# Changing a minibinder against a ParB/Sulfiredoxin domain-containing protein

Our target was a ParB/Sulfiredoxin domain-containing protein from Bacillaceae.

Target sequence: MKLMKLSPAFKPCQPVEGEEVFANGVIRWNISKMQEYIDAHPEEIEFKQMEMKLLTNEYTNIDLDHVPTVDLSTPIILVEFNPKIQDHLIDGRHRVTRARELGVTTLPAYKLTRDQHILFLASQTGYEAYVRYWNEKARNWYEDERKR

Starting binder: MKVRRRVGDFILEVTLEGNTVHLWVYDDDGNLVYKDYVHKDDYSDAEEYVNDQMLIYTFYVMAKEERQ

A model of the two together, with the target as the first chain:
């Protein structure tokens, strides 16, 4: 995996009221703007059928009243989170929950590369932390592969 | 098992219950400001998930201090 460089052109994608956010601790992504990007650039976004057996996260804070209303034909969103975790669920936890209830074996998914999903990081501090995090994981992963 | 570490202005607590790793994040006043968990099958090593969260929070504090 290629190391990241801080971009002086980075602009925080700060969410406004009503927009959806994904949080991994203090690092946050603007999901609403990410979906707008996907809709606007369909030929640049990988699409695949994601096997449910590979989506094993247990999610808290699920709105059980919402689960039966989801449309399983609406693609979930996966991202390249670090060099090892290449299919990380960032949007669609209710669809995954419903799919599990029904025994569905695959879900349609968009997959964003590292360079695509970082555009939607919500803060400058979060972006700078993520770049360092990615590079630390990439450096260790590269060194481990070379020592074999 | 329960592990606790201070990272800047936050206190991270990690517990392992069976196959589930829980992360609890508190501010200096003891308020719960974030929580998460992962089933072991999502990571090949639950310790790796804990280390990732510690790493991310460390870099966040560093970035915050550099901007001052």
């Amino acid at each position: 995996m290629k190391l990241m460089k801080l971009s002086p052109a980075f602009k925080p994608c700060q969410p406004v009221e009503g927009e959806e956010v994904f949080a991994n601790g203090v690092i946050r992504w603007n999901i609403s703007k990410m979906q707008e990007y996907i809709d606007a650039h369909p030929e640049e976004i990988e699409f695949k059928q994601m096997e449910m057996k590979l989506l094993t996260n247990e999610y808290t804070n699920i709105d059980l009243d919402h689960v039966p209303t989801v449309d399983l034909s609406t693609p979930i969103i996966l991202v390249e989170f670090n060099p090892k975790i290449q299919d990380h669920l960032i949007d669609g936890r209710h669809r995954v929950t419903r799919a599990r209830e029904l025994g569905v074996t695959t879900l349609p998914a968009y997959k964003l590369t590292r360079d695509q999903h970082i555009l939607f990081l919500a803060s400058q501090t979060g972006y700078e932390a993520y770049v360092r995090y990615w590079n630390e994981k990439a450096r260790n992963w590269y060194e481990d592969e070379r020592k074999r | 098992m329960k592990v606790r570490r201070r990272v800047g202005d936050f206190i991270l607590e990690v517990t392992l219950e069976g196959n589930t790793v829980h992360l609890w994040v508190y501010d200096d006043d003891g308020n719960l400001v974030y929580k998460d968990y992962v089933h072991k099958d999502d990571y090949s090593d639950a310790e790796e998930y804990v280390n990732d969260q510690m790493l991310i929070y460390t870099f966040y504090v560093m970035a915050k201090e550099e901007r001052q």

Nothing here was measured: every structure and every effect on binding came from a computational prediction.

## 1. H39E and M62E

We began with H39E and M62E, and predicted binding was stronger than that of the starting binder. On the binder's fourth strand, E39 grazed target T56, where histidine had made no lasting contact. Helix position 62 brushed target R132 both before and after, and binder Y43 lost touch with target I85. Such faint contacts explained little. This design became the reference, our best so far, on which further changes were made.

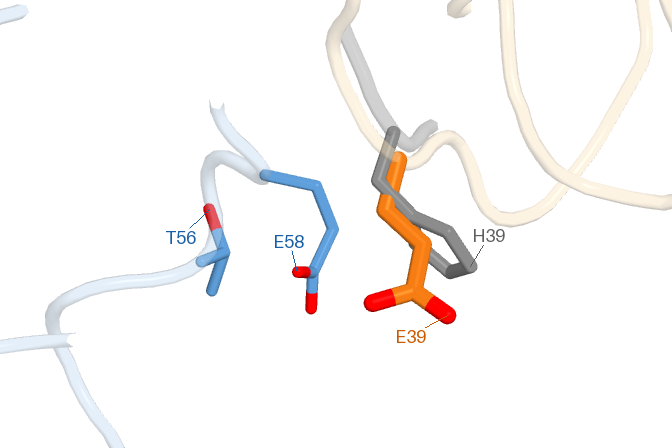
H39E near target T56 and E58, with the old side chain in gray, the new one in orange and target residues in blue. Each close-up shows one of several predicted models, with close polar atoms joined by dashes; the text counts only contacts that most of the models share.

## 2. D36F

Following D36F, the modelled complex showed impaired binding. The strand's aspartate had skimmed target T60, whereas phenylalanine rested against target V26. New hydrogen bonds to the target backbone also appeared elsewhere, so the contacts left the decline unexplained. We kept D36.

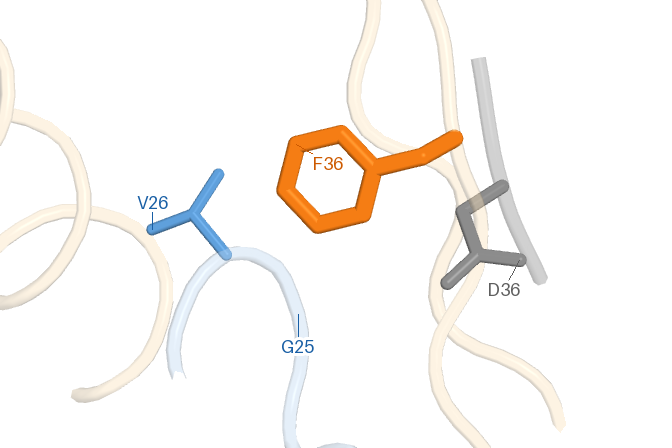
D36F beside target G25 and V26, with the old binder overlaid on the new pose.

## 3. D52N and F59K

With D52N and F59K, the binder was predicted to underperform the reference by a wide margin. No reliable pose emerged. In the reference helix, D52 hydrogen-bonded to target Y133 and paired with K137, while F59 lay against target A129, R132, Y133 and E136. Losing the salt bridge, or putting a charge in the ring's place, could have been responsible. Neither change was kept.

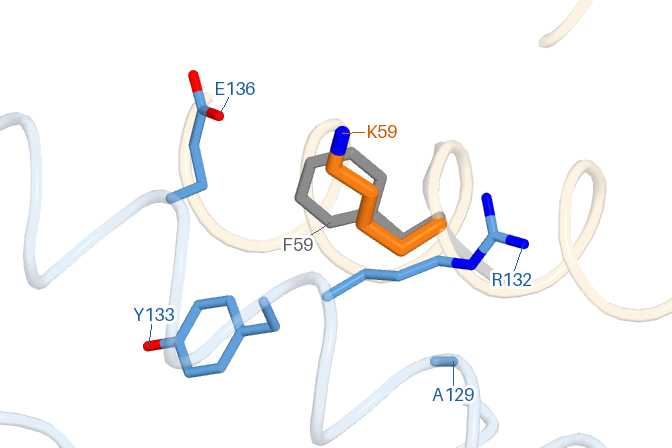
F59K with target A129, R132, Y133 and E136.

## 4. Y37L, Q53T and F59D

Computed binding after Y37L, Q53T and F59D was far weaker, again without a trustworthy pose. Binder Y37 had leaned on target Y59, and binder Q53 had hydrogen-bonded to target N24. A charge at binder position 59 was a suspect once more, though three simultaneous changes prevented a verdict. The reference stood.

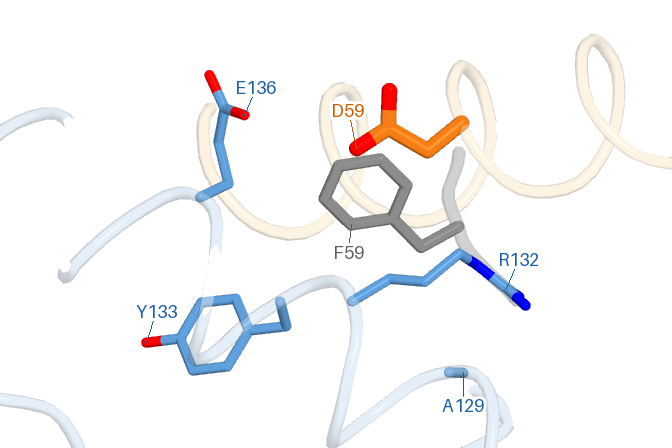
F59D with target A129, R132, Y133 and E136.

## 5. E48A

Carrying E48A, the binder formed a weaker predicted interaction than the reference. The helix glutamate had made a salt bridge with target K84, which alanine could not replace. The pose shifted, and binder Y43 returned to target I85. The charge pair probably helped position the helix, and E48 stayed.

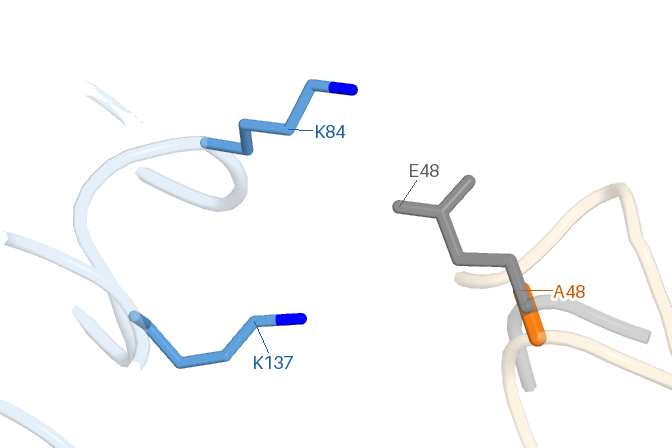
E48A near target K84 and K137.

## 6. D42S

When D42S was introduced, predicted binding improved greatly. In the reference, this loop aspartate had no persistent contact with the target, and neither did the serine that replaced it. The contacts therefore offered no explanation, although an effect on the loop's shape or charge was conceivable. This became the new reference.

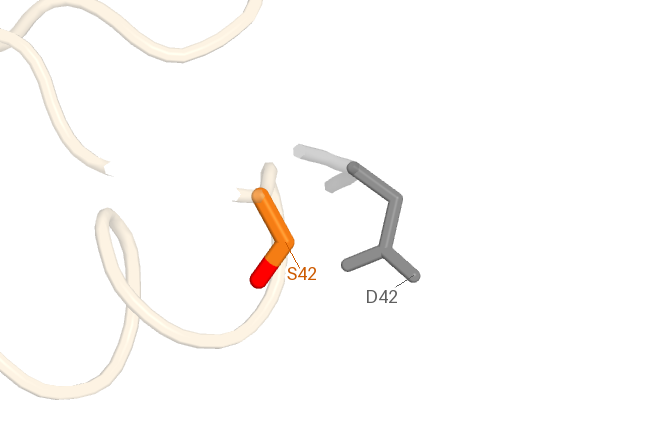
D42S, with no target residue close enough to be drawn.

## 7. F59L and Y60L

Next came F59L and Y60L, and this design's modelled binding was far weaker than the reference's. Both helix positions stayed hydrophobic, but L59 no longer reached target E136, and L60 held target V26, T125 and A129 while losing G126. Leucines apparently covered this surface less well than broad, flat rings. We retained both aromatics.

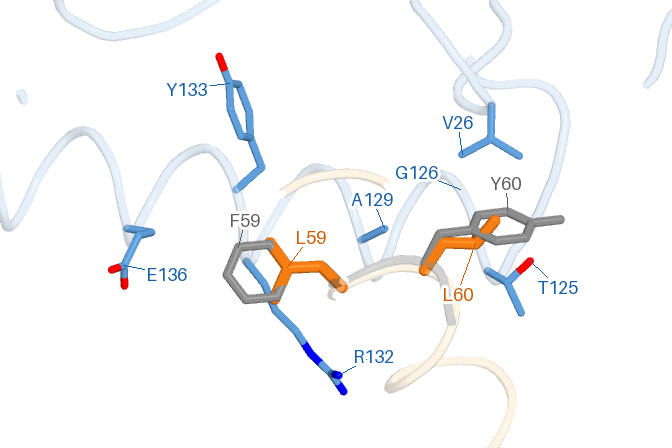
F59L and Y60L against target V26, T125, G126, A129, R132, Y133 and E136.

## 8. D52N and F59Y

Following D52N and F59Y, the complex showed poorer predicted binding. Tyrosine preserved all of F59's neighbours. Asparagine, however, gave up the hydrogen bond to target Y133 and made only a hydrogen bond in place of the salt bridge to K137. Binder E48 also lost its pairing with that lysine. This pointed tentatively to the missing charge, and both changes were dropped.

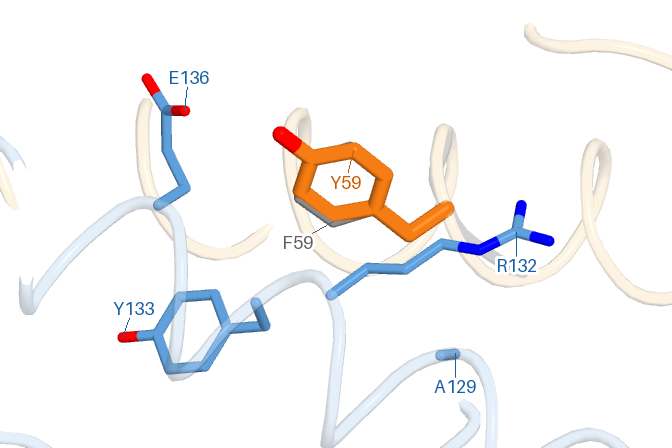
F59Y with target A129, R132, Y133 and E136.

## 9. Y37E, I56L and Y60F

With Y37E, I56L and Y60F, the binder was predicted to outperform the reference. E37 hydrogen-bonded to target T60 and nestled against it, where tyrosine had offered a backbone bond. L56 added target F81 to its neighbours I27 and Y133, and F60 kept the tyrosine's contacts.

Along the strand, binder K35, D36 and V38 gained contacts with target N61, R93 and N57, respectively. Fuller hydrophobic packing and a better-seated strand may both have helped. All three changes entered the reference.

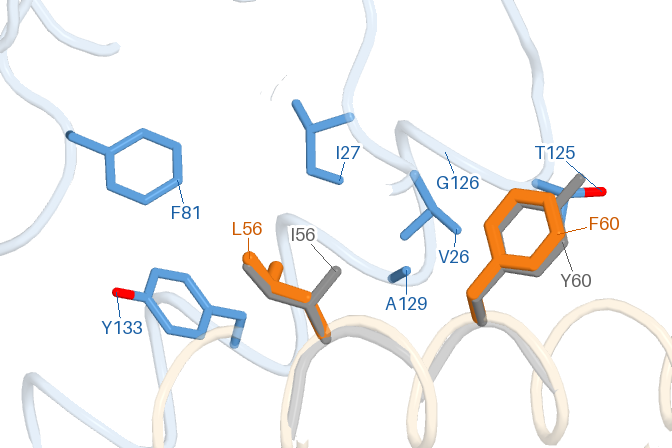
Y60F and I56L among target V26, I27, F81, T125, G126, A129 and Y133.

## 10. D45Y and E62Q

Predicted binding after D45Y and E62Q was weaker. In the helix, Y45 lost the aspartate's glancing contact with target K84, while Q62 still only brushed target R132. Binder residues 38 to 40 lost contacts with target N57 and E58. Removing two acids near basic residues may have mattered, but the link was indirect. We kept neither change.

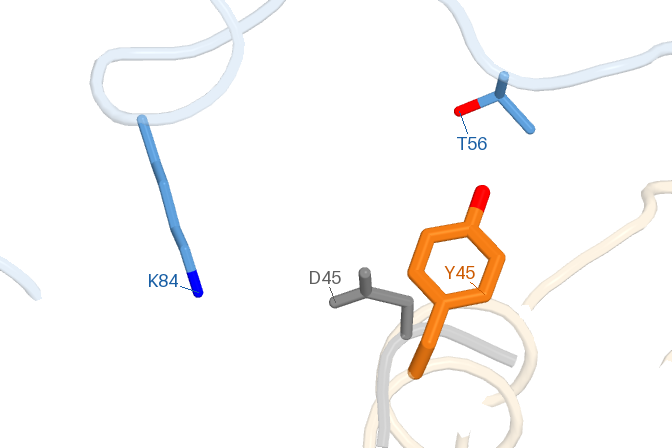
D45Y near target T56 and K84.

## 11. D52E, L56A and Y57L

Carrying D52E, L56A and Y57L, the binder made a weaker modelled interaction. E52 preserved the bonds to target Y133 and K137. But A56 merely grazed target N24 and I27, giving up F81 and Y133, and L57 kept target V26 while losing G25. Binder Y34 and K35 also lost hydrogen bonds. The smaller side chains probably left the interface underfilled, and the reference stood.

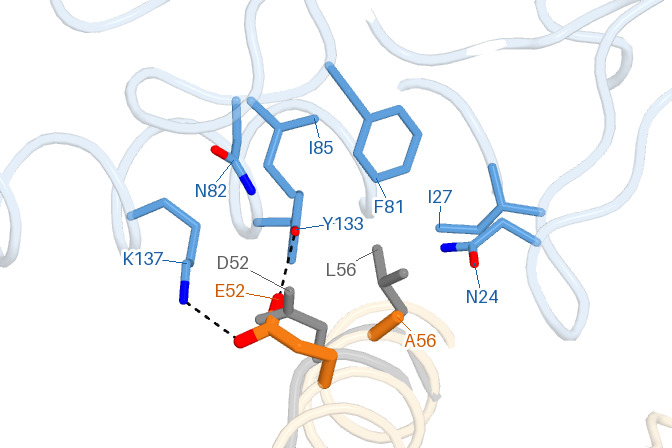
D52E and L56A with target N24, I27, F81, Y133 and K137.

## 12. E37K and F59W

When E37K and F59W were introduced, predicted binding weakened. K37 still touched target T60 but lost the hydrogen bond, and the neighbouring strand contacts thinned. W59 stayed against target A129, R132 and Y133 and hydrogen-bonded to E136. Either the charge reversal or the bulkier ring could have been costly, and both were discarded.

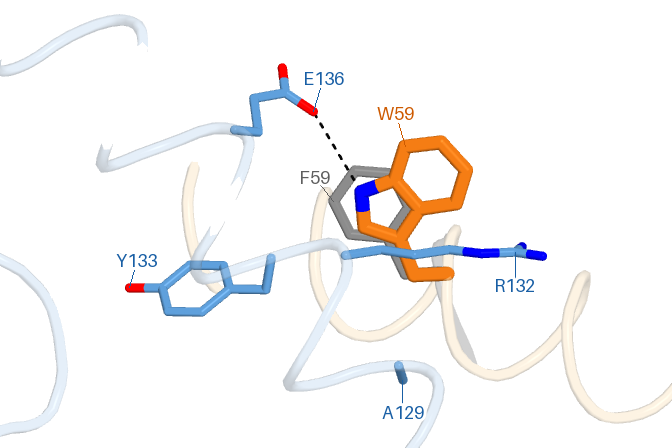
F59W with target A129, R132, Y133 and E136.

## 13. K35H

We then assessed K35H, whose computed binding was on par with the reference's. Histidine kept the backbone hydrogen bond to target N61 and added some packing there. A bond made through the backbone plausibly left the side chain some freedom. K35 remained.

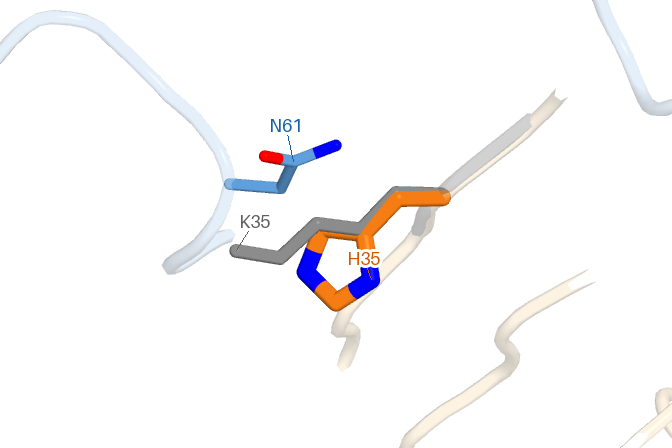
K35H beside target N61.

## 14. G8N and F59N

Following G8N and F59N, the modelled complex showed severely impaired binding. Loop position 8 made no stable target contact in either form. N59 hydrogen-bonded to target E136 but lost Y133, suggesting that a small polar group could not stand in for the ring. Replacing glycine might also have strained the loop. Neither change survived.

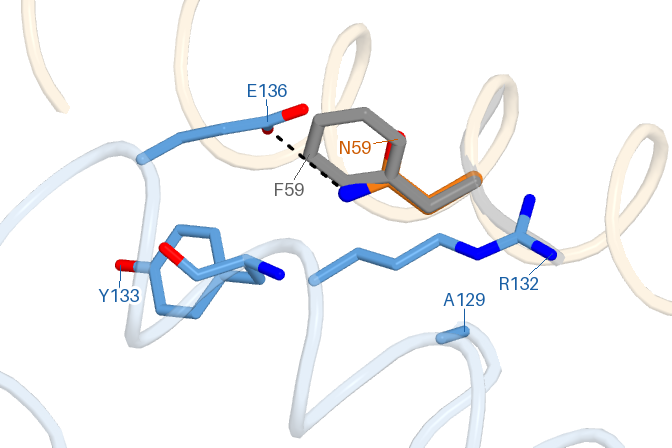
F59N with target A129, R132, Y133 and E136.

## 15. F60Y, E66Q and R67M

With F60Y, E66Q and R67M, the binder was predicted to perform like the reference. Y60 touched the same residues as phenylalanine. At the helix end, Q66 lost the salt bridge to target R132, while M67 extended from target Q124 to T125 and E128. Either these effects were small or they cancelled. The reference was unchanged.

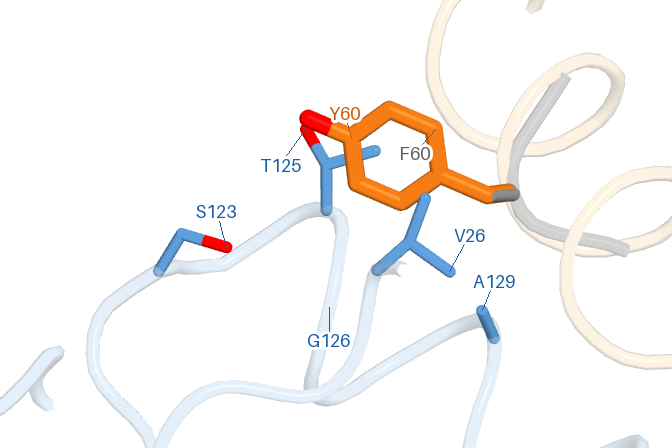
F60Y among target V26, S123, T125, G126 and A129.

## 16. F59Y and E66K

Predicted binding after F59Y and E66K was about the same. Y59 held target A129, R132 and Y133, though not E136. K66 lost the pairing with target R132, and the strand's contacts rearranged. That salt bridge again looked dispensable. Tyrosine's apparent acceptability here also strengthened the case against D52N in design 8. We kept the reference.

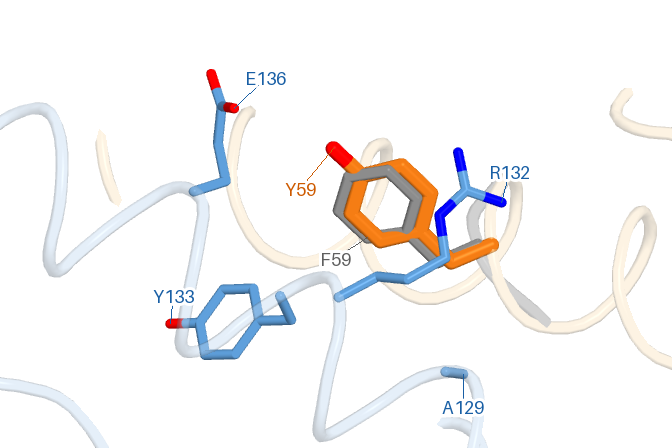
F59Y with target A129, R132, Y133 and E136.

## 17. E48D

Carrying E48D, the binder formed a predicted interaction that matched the reference's. The shorter acid kept the salt bridge to target K84 but lost the one to K137. Set beside E48A, this suggested that pairing with K84 mattered more than side-chain length. E48 was retained.

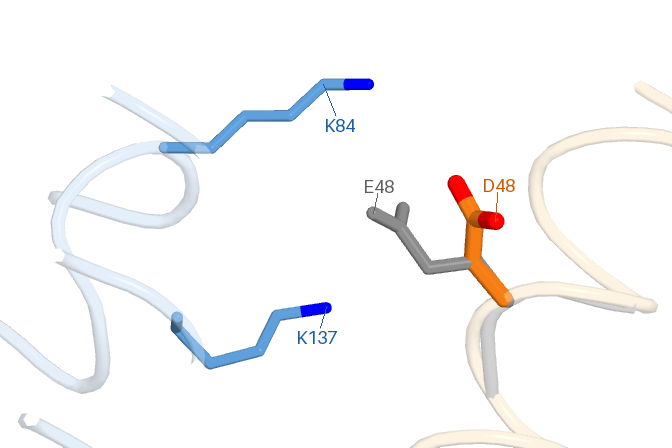
E48D near target K84 and K137.

## What this target wanted

The best binder was design 9, which carried Y37E, H39E, D42S, I56L, Y60F and M62E. Its predicted binding was far better than the starting binder's, and its interface was modelled with confidence.

Final binder: MKVRRRVGDFILEVTLEGNTVHLWVYDDDGNLVYKDEVEKDSYSDAEEYVNDQMLLYTFFVEAKEERQ

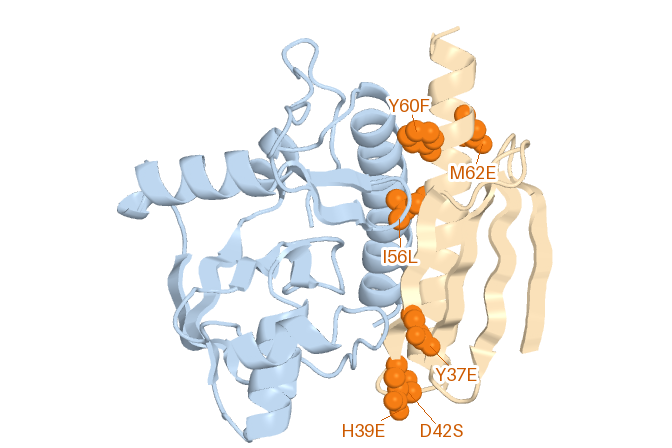
The final complex, with the target in pale blue, the binder in pale orange and side chains that differ from the start as orange spheres.

The predictions favored a hydrophobic helix face. Binder position 59 suited phenylalanine or tyrosine against target A129, R132 and Y133, and position 60 suited either ring against target V26, T125, G126 and A129. Leucine at 56 filled the space by target I27, F81 and Y133, with binder L55 and Y57 alongside. Acids at 48 and 52 complemented target K84 and K137, and binder Q53 hydrogen-bonded to target N24.

The binder's fourth strand supplied the other main surface. Y34 bonded to the backbone of target A23 and G25, D36 paired with target R93, E37 bonded to target T60, and positions 35 and 39 made backbone bonds. Serine was strongly favored over aspartate at 42, for reasons the contacts did not reveal, while the side chains at 35, 66 and 67 appeared more forgiving.

The predictions argued against phenylalanine at 36 and alanine at 48. They also disfavored designs with nonaromatic residues at 59 or 60, smaller side chains at 56 and 57, or a neutral residue at 52, although those changes were only ever tested in combination.